# Redesigning a nanobody against Thermoanaerobaculum Hfq

The target was the RNA chaperone Hfq from Thermoanaerobaculum.

Target sequence: MENNQQKPSMDVQDSFLATLRREGKPVFVYLLTGKRLTGFIKRFDRYCLVVESHGQEHLVFKHAVASLCLARGEGEGGS

Starting nanobody, numbered sequentially along the chain: QVQLQESGGGLVQPGGSLRLSCAASGTILSDSANGWYRQAPGKERELVASIAVKGSLFYAESVEGRFTISRDNVKNTLYLQMNSLKPEDTAMYYCRDNTKSSWGQGTQVTVSS

Predicted structure:
């Protein structure tokens, strides 16, 4: 057993991003510039996200992000 | 190594239907998020539809209600059923294992009267 069982558990940002990356759900990333990326979280660290938008990876600095959400939610009856 | 082979493209009239297939080897599609992308001449490539690891679906607004993504885990094959096709759906269509970041070679879909 590693001795990291007692890590602080209050990092909402890391938990949210890790789940989205693991599940492979597309997101909207709203930038402070007013632009929106549609894509997938590939990697992240304390300061940055790597977002793959339409097949191209973007290094996005977290301080430039206004918010991030699932793209259009999950479809009901969408086929 | 991951190999993805698309098939099922072709020439079709507006209002018609096509079903694209993407047979995979070197990866298990049901363990990954997968998607279909398209690129029309002179345009940037765009995500058309995806399946998340746990099965939730996403569709671009331009195709919602007309296209259906699905996956056959026994055949390890990703599908895109395209109904009510329009000329603006004309593009090269690519499948992708989004988790492994692997691309297929593409299949051409042409919708013209």
């Amino acid at each position: 057993m590693e001795n990291n069982q007692q890590k602080p558990s209050m990092d909402v940002q890391d938990s949210f991003l890790a789940t989205l990356r693991r599940e492979g759900k597309p997101v909207f990333v709203y930038l402070l510039t007013g632009k929106r990326l549609t894509g997938f979280i590939k990697r992240f660290d304390r300061y940055c996200l790597v977002v793959e938008s339409h097949g191209q990876e973007h290094l996005v600095f977290k301080h430039a992000v206004a918010s991030l959400c699932l793209a259009r939610g999950e479809g009901e009856g969408g086929s | 190594q991951v190999q993805l082979q698309e098939s099922g493209g072709g020439l079709v009239q507006p209002g018609g239907s096509l079903r694209l297939s993407c047979a995979a080897s070197g990866t298990i599609l049901s363990d990954s998020a997968n998607g279909w992308y398209r690129q029309a001449p002179g345009k940037e490539r765009e995500l058309v539809a995806s399946i998340a690891v746990k099965g939730s679906l996403f569709y671009a607004e331009s195709v919602e209600g007309r296209f259906t993504i699905s996956r056959d885990n026994v055949k390890n094959t990703l599908y895109l059923q395209m109904n009510s096709l329009k000329p603006e759906d004309t593009a090269m269509y690519y499948c992708r294992d989004n988790t492994k970041s692997s691309w297929g070679q593409g299949t051409q879909v042409t919708v013209s009267s």

All structures and binding effects here came from computer predictions, and none is an experimental result.

## 1. Positions 57 and 96

The first variant put lysine in place of the binder's Leu57 and tryptophan in place of Arg96. Leu57, in CDR2, had only grazed the target's Glu74, Gly75 and Gly78. Arg96, in CDR3, had formed a salt bridge with the target's Glu52, close to the like-charged Lys42.

Computationally, this binder compared unfavorably with the starting design, which remained the working design. Lys57 made no lasting contact, while Trp96 lay against the target's Phe40. The binder's Asn98 gained a hydrogen bond to Hfq's Lys42, but framework residues Tyr37, Arg45 and Leu47 lost contacts with Hfq's His54. Those losses and the missing salt bridge probably outweighed the gains.

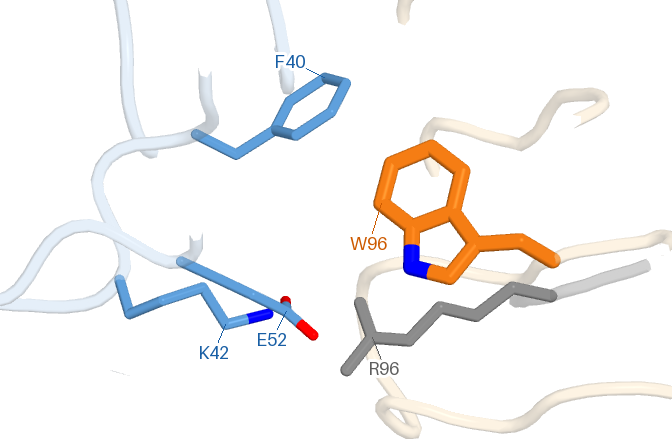
Tryptophan (orange) in place of Arg96 (gray), with target residues Phe40, Lys42 and Glu52 in blue. Throughout, dashed lines are the polar contacts of just the one model drawn; only those that persist from model to model count as bonds in the text.

## 2. Positions 96 and 99

Proline went in place of both Arg96, the partner of the target's Glu52, and Thr99, which had brushed the target's Lys42.

Against Hfq, the pair made for a much worse predicted binder, with no reliable binding position. Besides removing the salt bridge, two prolines may have distorted CDR3, since proline restricts the backbone and lacks an amide hydrogen.

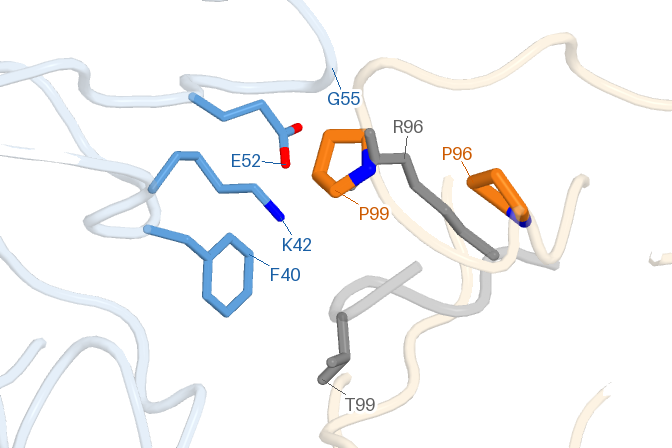
Prolines in place of Arg96 and Thr99, overlaid on the earlier design's pose beside target Phe40, Lys42, Glu52 and Gly55.

## 3. Position 57

This variant had threonine in place of Leu57, the residue that skimmed the target's Glu74, Gly75 and Gly78.

Predicted recognition of Hfq improved, and this became the working design. Thr57 had no persistent target contact, but neighboring Phe58 now rested on the target's Thr38. The benefit was probably indirect: a small, polar, beta-branched residue may have suited this strand better than leucine.

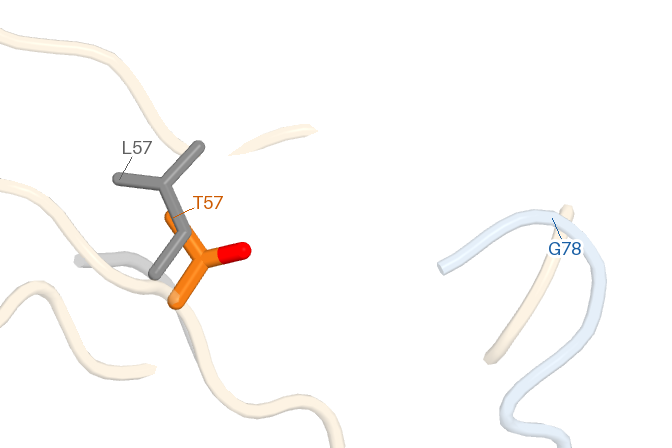
Threonine in place of Leu57, with target Gly78.

## 4. Positions 50 and 98

Next came threonine in place of Ser50 and glutamine in place of Asn98. Ser50 had sat against the target's Phe40, and Asn98 had hydrogen-bonded through its backbone to the target's Lys42.

I'd call this pair neutral for predicted binding, and it was not kept. Both old contacts survived, and the longer Gln98 also reached Hfq's Phe40 and hydrogen-bonded to its Glu52. The contacts did not explain why these additions brought no gain.

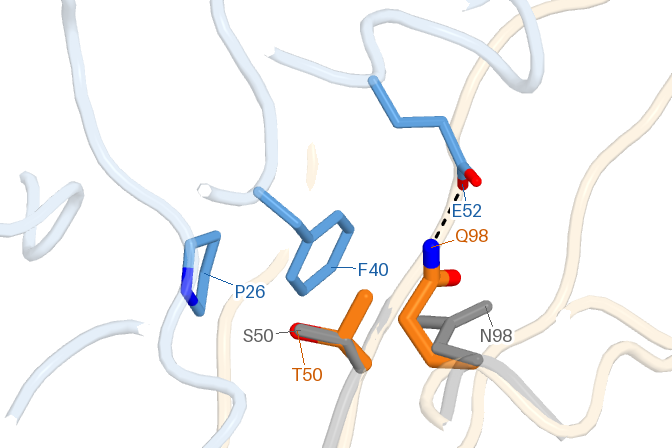
Glutamine in place of Asn98 and threonine in place of Ser50, with target Pro26, Phe40 and Glu52.

## 5. Position 52

Glutamine went in place of the binder's Ala52, a CDR2 residue lightly touching the target's Glu23, Gly24 and Lys25.

Computationally, this binder compared very unfavorably with the working design and could not be placed confidently on Hfq. Alanine's methyl group probably occupied a tight space with no room for glutamine. A faint contact need not mean spare room.

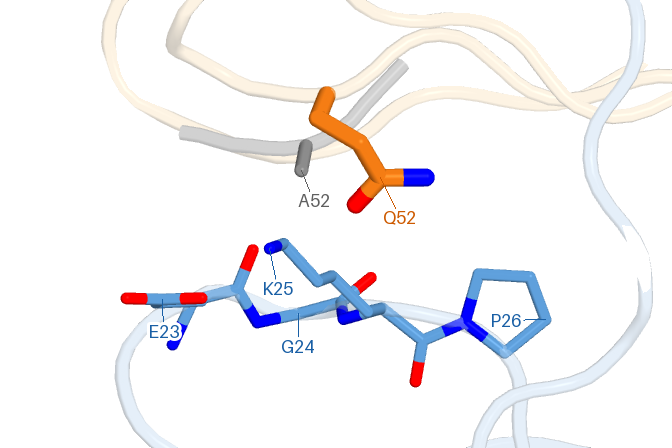
Glutamine in place of Ala52, with target Glu23, Gly24, Lys25 and Pro26.

## 6. Positions 50 and 53

This variant combined asparagine in place of Ser50, which lay on the target's Phe40, with tyrosine in place of Val53. Val53 had leaned on the target's Glu23 and shared a backbone-to-backbone hydrogen bond with it.

The changes made for a worse predicted binder. Both positions kept their contacts, and Asn50 added a hydrogen bond to the backbone of Hfq's Gly24, but the binder's Phe58 came off Hfq's Thr38. The larger side chains may have shifted CDR2, though neither could be blamed individually.

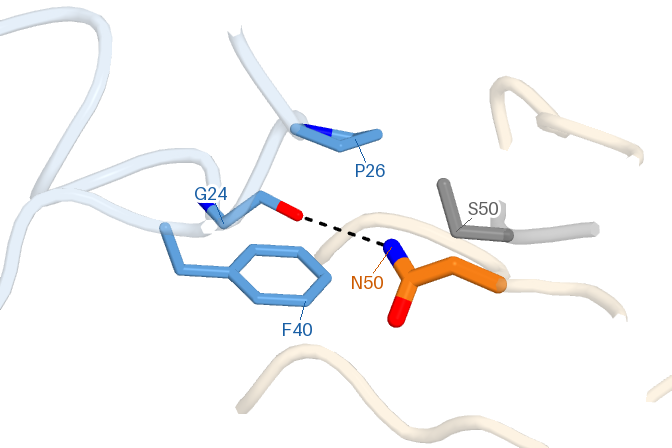
Asparagine in place of Ser50, with target Gly24, Pro26 and Phe40.

## 7. Positions 56 and 58

Here tyrosine went in place of Ser56 and leucine in place of Phe58. Ser56 had scarcely reached the target's Lys25, while Phe58 had covered its Pro26, Thr38, Ala71 and Arg72.

Modelled recognition improved over the working design, and both changes were carried forward. Tyr56 spread across Hfq's Lys25, Pro26 and Leu70 and hydrogen-bonded to the backbone of Ala71. Leu58 kept all of phenylalanine's partners except Thr38, and the binder's Arg96 sat near the target's Lys42 again. Tyrosine plausibly suited this patch by covering nonpolar carbon while offering a hydrogen bond, although the smaller leucine may also have helped.

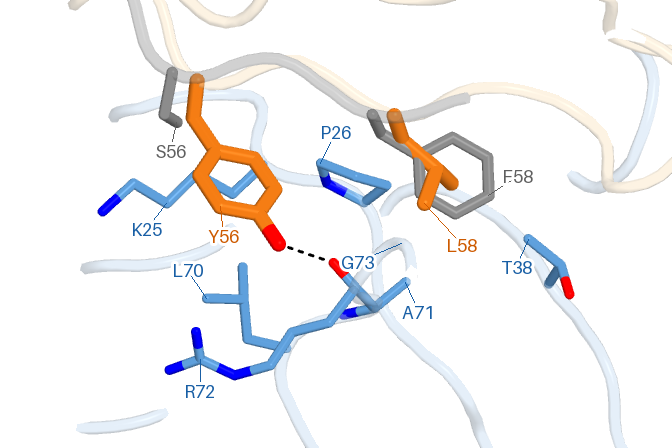
Leucine in place of Phe58 and tyrosine in place of Ser56, with target Lys25, Pro26, Thr38 and Leu70 through Gly73.

## 8. Positions 33 and 56

Proline went in place of Ala33, a CDR1 residue resting on the target's Gly24. Aspartate went in place of Tyr56, which had contacted the target's Lys25, Pro26, Leu70 and Ala71.

I'd call this a heavy loser for predicted binding, and no dependable pose emerged. A short, charged aspartate was unlikely to cover what the ring had, and proline may have strained the CDR1 backbone. Either could have been enough.

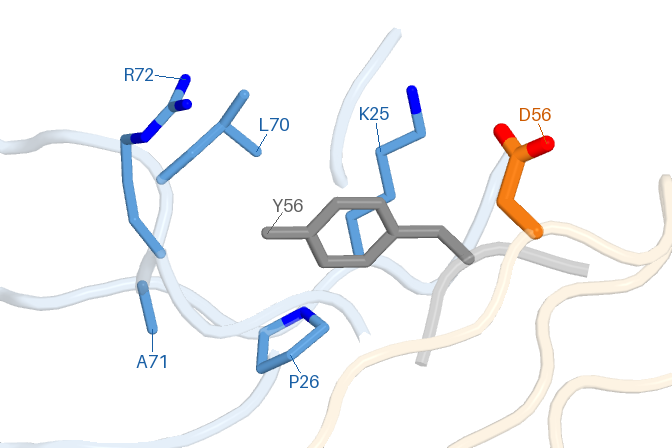
Aspartate in place of Tyr56, with target Lys25, Pro26, Leu70, Ala71 and Arg72.

## 9. Positions 53 and 98

This variant had isoleucine in place of Val53 and histidine in place of Asn98. Valine had packed and backbone-bonded against the target's Glu23, and asparagine's backbone had bonded to the target's Lys42.

Computationally, it bound favorably compared with the working design and took over that role. The old contacts persisted, and His98 added packing against Hfq's Phe40. Isoleucine kept valine's branched shape with one more carbon, while histidine's flat ring may have suited an aromatic partner. Gln98 had also reached Phe40 without a net gain, so that contact alone was an incomplete explanation.

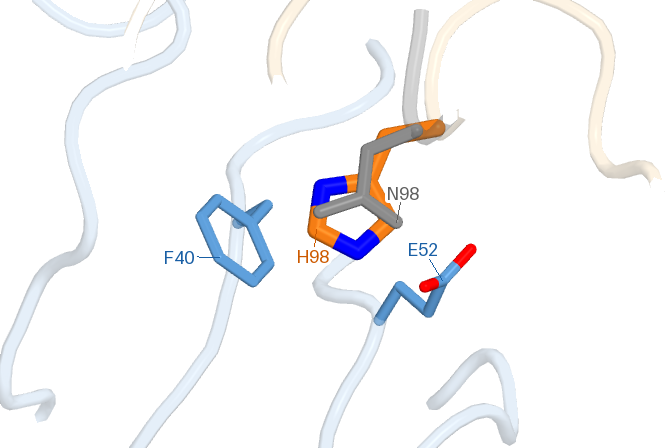
Histidine in place of Asn98, with target Phe40 and Glu52.

## 10. Positions 53 and 56

Threonine went in place of Ile53, beside the target's Glu23, and serine in place of Tyr56, on the target's Lys25, Pro26, Leu70 and Ala71.

Together they made for a far worse predicted binder, whose placement was uncertain. Both changes removed nonpolar surface from CDR2. Earlier designs had docked with Ser56, so serine probably hurt in combination with Thr53 or the changes adopted since, such as Leu58.

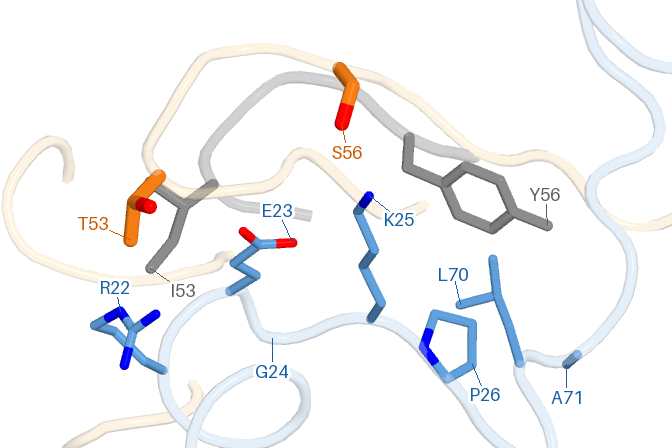
Serine in place of Tyr56 and threonine in place of Ile53, with target Arg22 through Pro26, Leu70 and Ala71.

## 11. Position 59

Phenylalanine went in place of the binder's Tyr59, which had no stable target contact in the working design.

Predicted recognition was about equal, so tyrosine stayed. Phe59 did not engage Hfq either, suggesting that the hydroxyl mattered little.

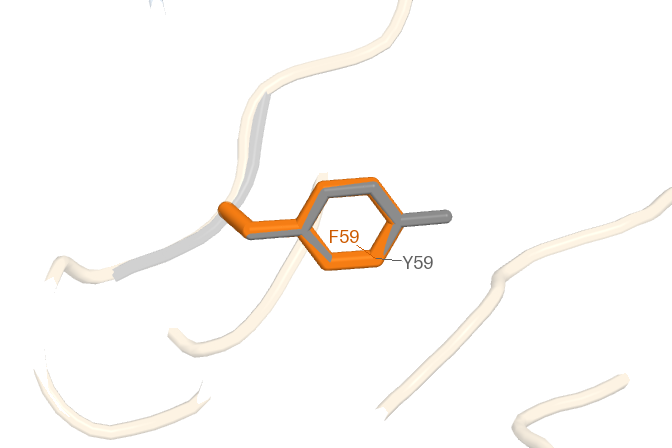
Phenylalanine in place of Tyr59, with no target residue near enough to draw.

## 12. Positions 59 and 101

Phenylalanine in place of the noncontacting Tyr59 was paired with aspartate in place of Ser101, a CDR3 residue just touching the target's Lys42.

I'd call the pair neutral for predicted binding, and the working design stood. Phe59 stayed clear of Hfq. Asp101 formed a salt bridge with Hfq's Lys42 but also approached its Glu52, so attraction and repulsion may have cancelled.

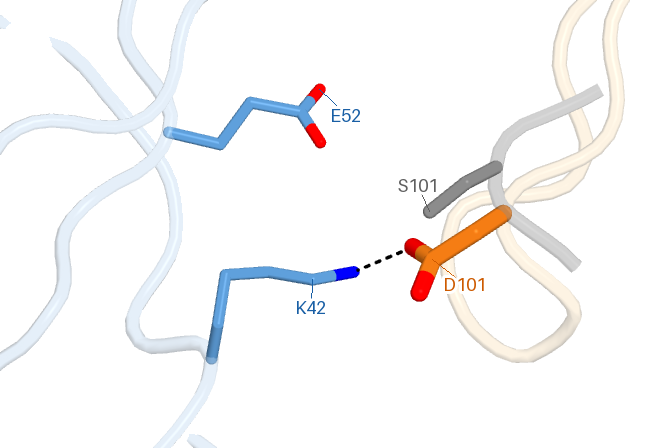
Aspartate in place of Ser101, with target Lys42 and Glu52.

## 13. Positions 32 and 101

Aspartate again went in place of Ser101, near the target's Lys42, now with asparagine in place of Ser32, a CDR1 residue without lasting target contact.

Computationally, this binder performed comparably to the working design and was set aside. Asn32 found no partner, and Asp101 again bridged to Hfq's Lys42 while sitting near its Glu52. The repeat supported the idea of offsetting charges.

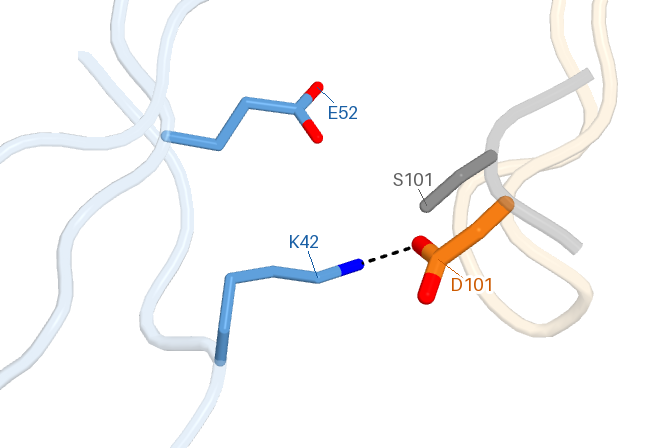
Aspartate in place of Ser101, again with target Lys42 and Glu52.

## 14. Positions 53 and 101

Leucine went in place of Ile53, which lay against the target's Glu23, and arginine in place of Ser101, at the edge of the target's Lys42.

These made for a much poorer predicted binder with no trustworthy pose. Arginine may have crowded positive charge near Hfq's Lys42 and the binder's own Arg96, or leucine's different branching may have fitted badly.

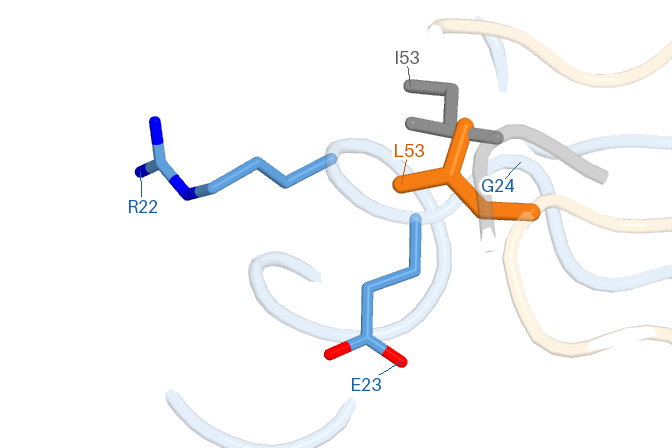
Leucine in place of Ile53, with target Arg22, Glu23 and Gly24.

## 15. Positions 53 and 56

This variant put histidine in place of Ile53, the partner of the target's Glu23, and glutamine in place of Tyr56, which spanned the target's Lys25, Pro26, Leu70 and Ala71.

Modelled recognition was far poorer, and no convincing complex formed. As in variant 10, more polar residues at both positions probably weakened CDR2 packing.

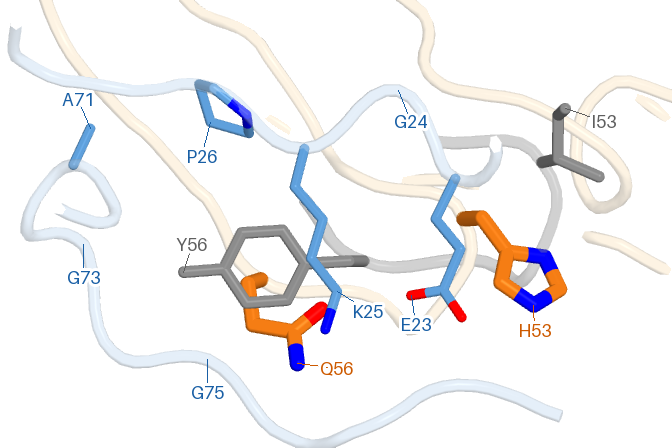
Glutamine in place of Tyr56 and histidine in place of Ile53, with target Glu23 through Pro26, Ala71, Gly73 and Gly75.

## 16. Positions 28 and 59

Threonine went in place of Ile28 in CDR1, and phenylalanine in place of Tyr59. Neither original residue had touched Hfq consistently.

I'd call these neutral for predicted binding, and neither was adopted. The replacements also stayed out of contact, which likely explained the indifference.

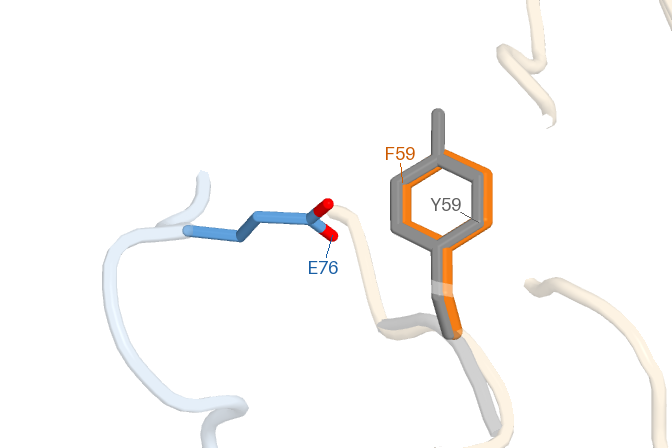
Phenylalanine in place of Tyr59, with target Glu76.

## 17. Position 56

Glutamate alone went in place of Tyr56, whose contacts were the target's Lys25, Pro26, Leu70 and the backbone of Ala71.

Computationally, this binder compared very unfavorably with the working design and lacked a credible pose. This single change showed how much the modelled complex had come to depend on Tyr56. Despite positive Lys25 and Arg72 nearby on Hfq, a negative charge apparently could not substitute for the ring's packing.

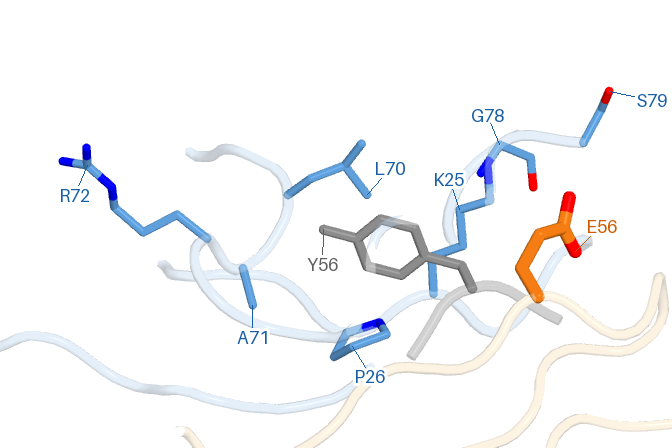
Glutamate in place of Tyr56, with target Lys25, Pro26, Leu70, Ala71, Arg72, Gly78 and Ser79.

## The final design and what Hfq wanted

The best design was variant 9, carrying Ile53, Tyr56, Thr57, Leu58 and His98. It was predicted to bind far better than the start, with moderate confidence in the interface.

Final sequence: QVQLQESGGGLVQPGGSLRLSCAASGTILSDSANGWYRQAPGKERELVASIAIKGYTLYAESVEGRFTISRDNVKNTLYLQMNSLKPEDTAMYYCRDHTKSSWGQGTQVTVSS

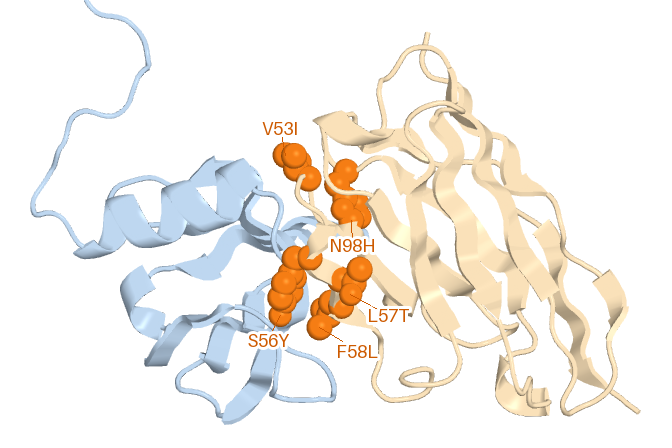
The whole final complex, with Hfq pale blue, the binder pale orange and the changed side chains as orange spheres.

The predictions favored close CDR2 packing: tyrosine at 56 over Hfq's Lys25, Pro26 and Leu70, leucine at 58 against its Pro26, Ala71 and Arg72, and isoleucine at 53 beside its Glu23. Position 52 did better as a small alanine, and 57 as threonine.

In CDR3, the favored design kept Arg96 paired with Hfq's Glu52 and placed His98 on Hfq's Phe40, which the binder's Leu47 and Ser50 also contacted. Framework residues completed the interface, with Tyr37 and Leu47 at the target's His54, Trp103 at Gly55 and Glu64 at Glu74.

The predictions argued against glutamine at 52 and glutamate at 56. Less certainly, because the changes came in pairs, they disfavored other polar replacements at 53 and 56, losing Arg96, arginine at 101 and prolines in the contacting loops. The changes tried at 28, 32 and 59, and aspartate at 101, offered no predicted gain.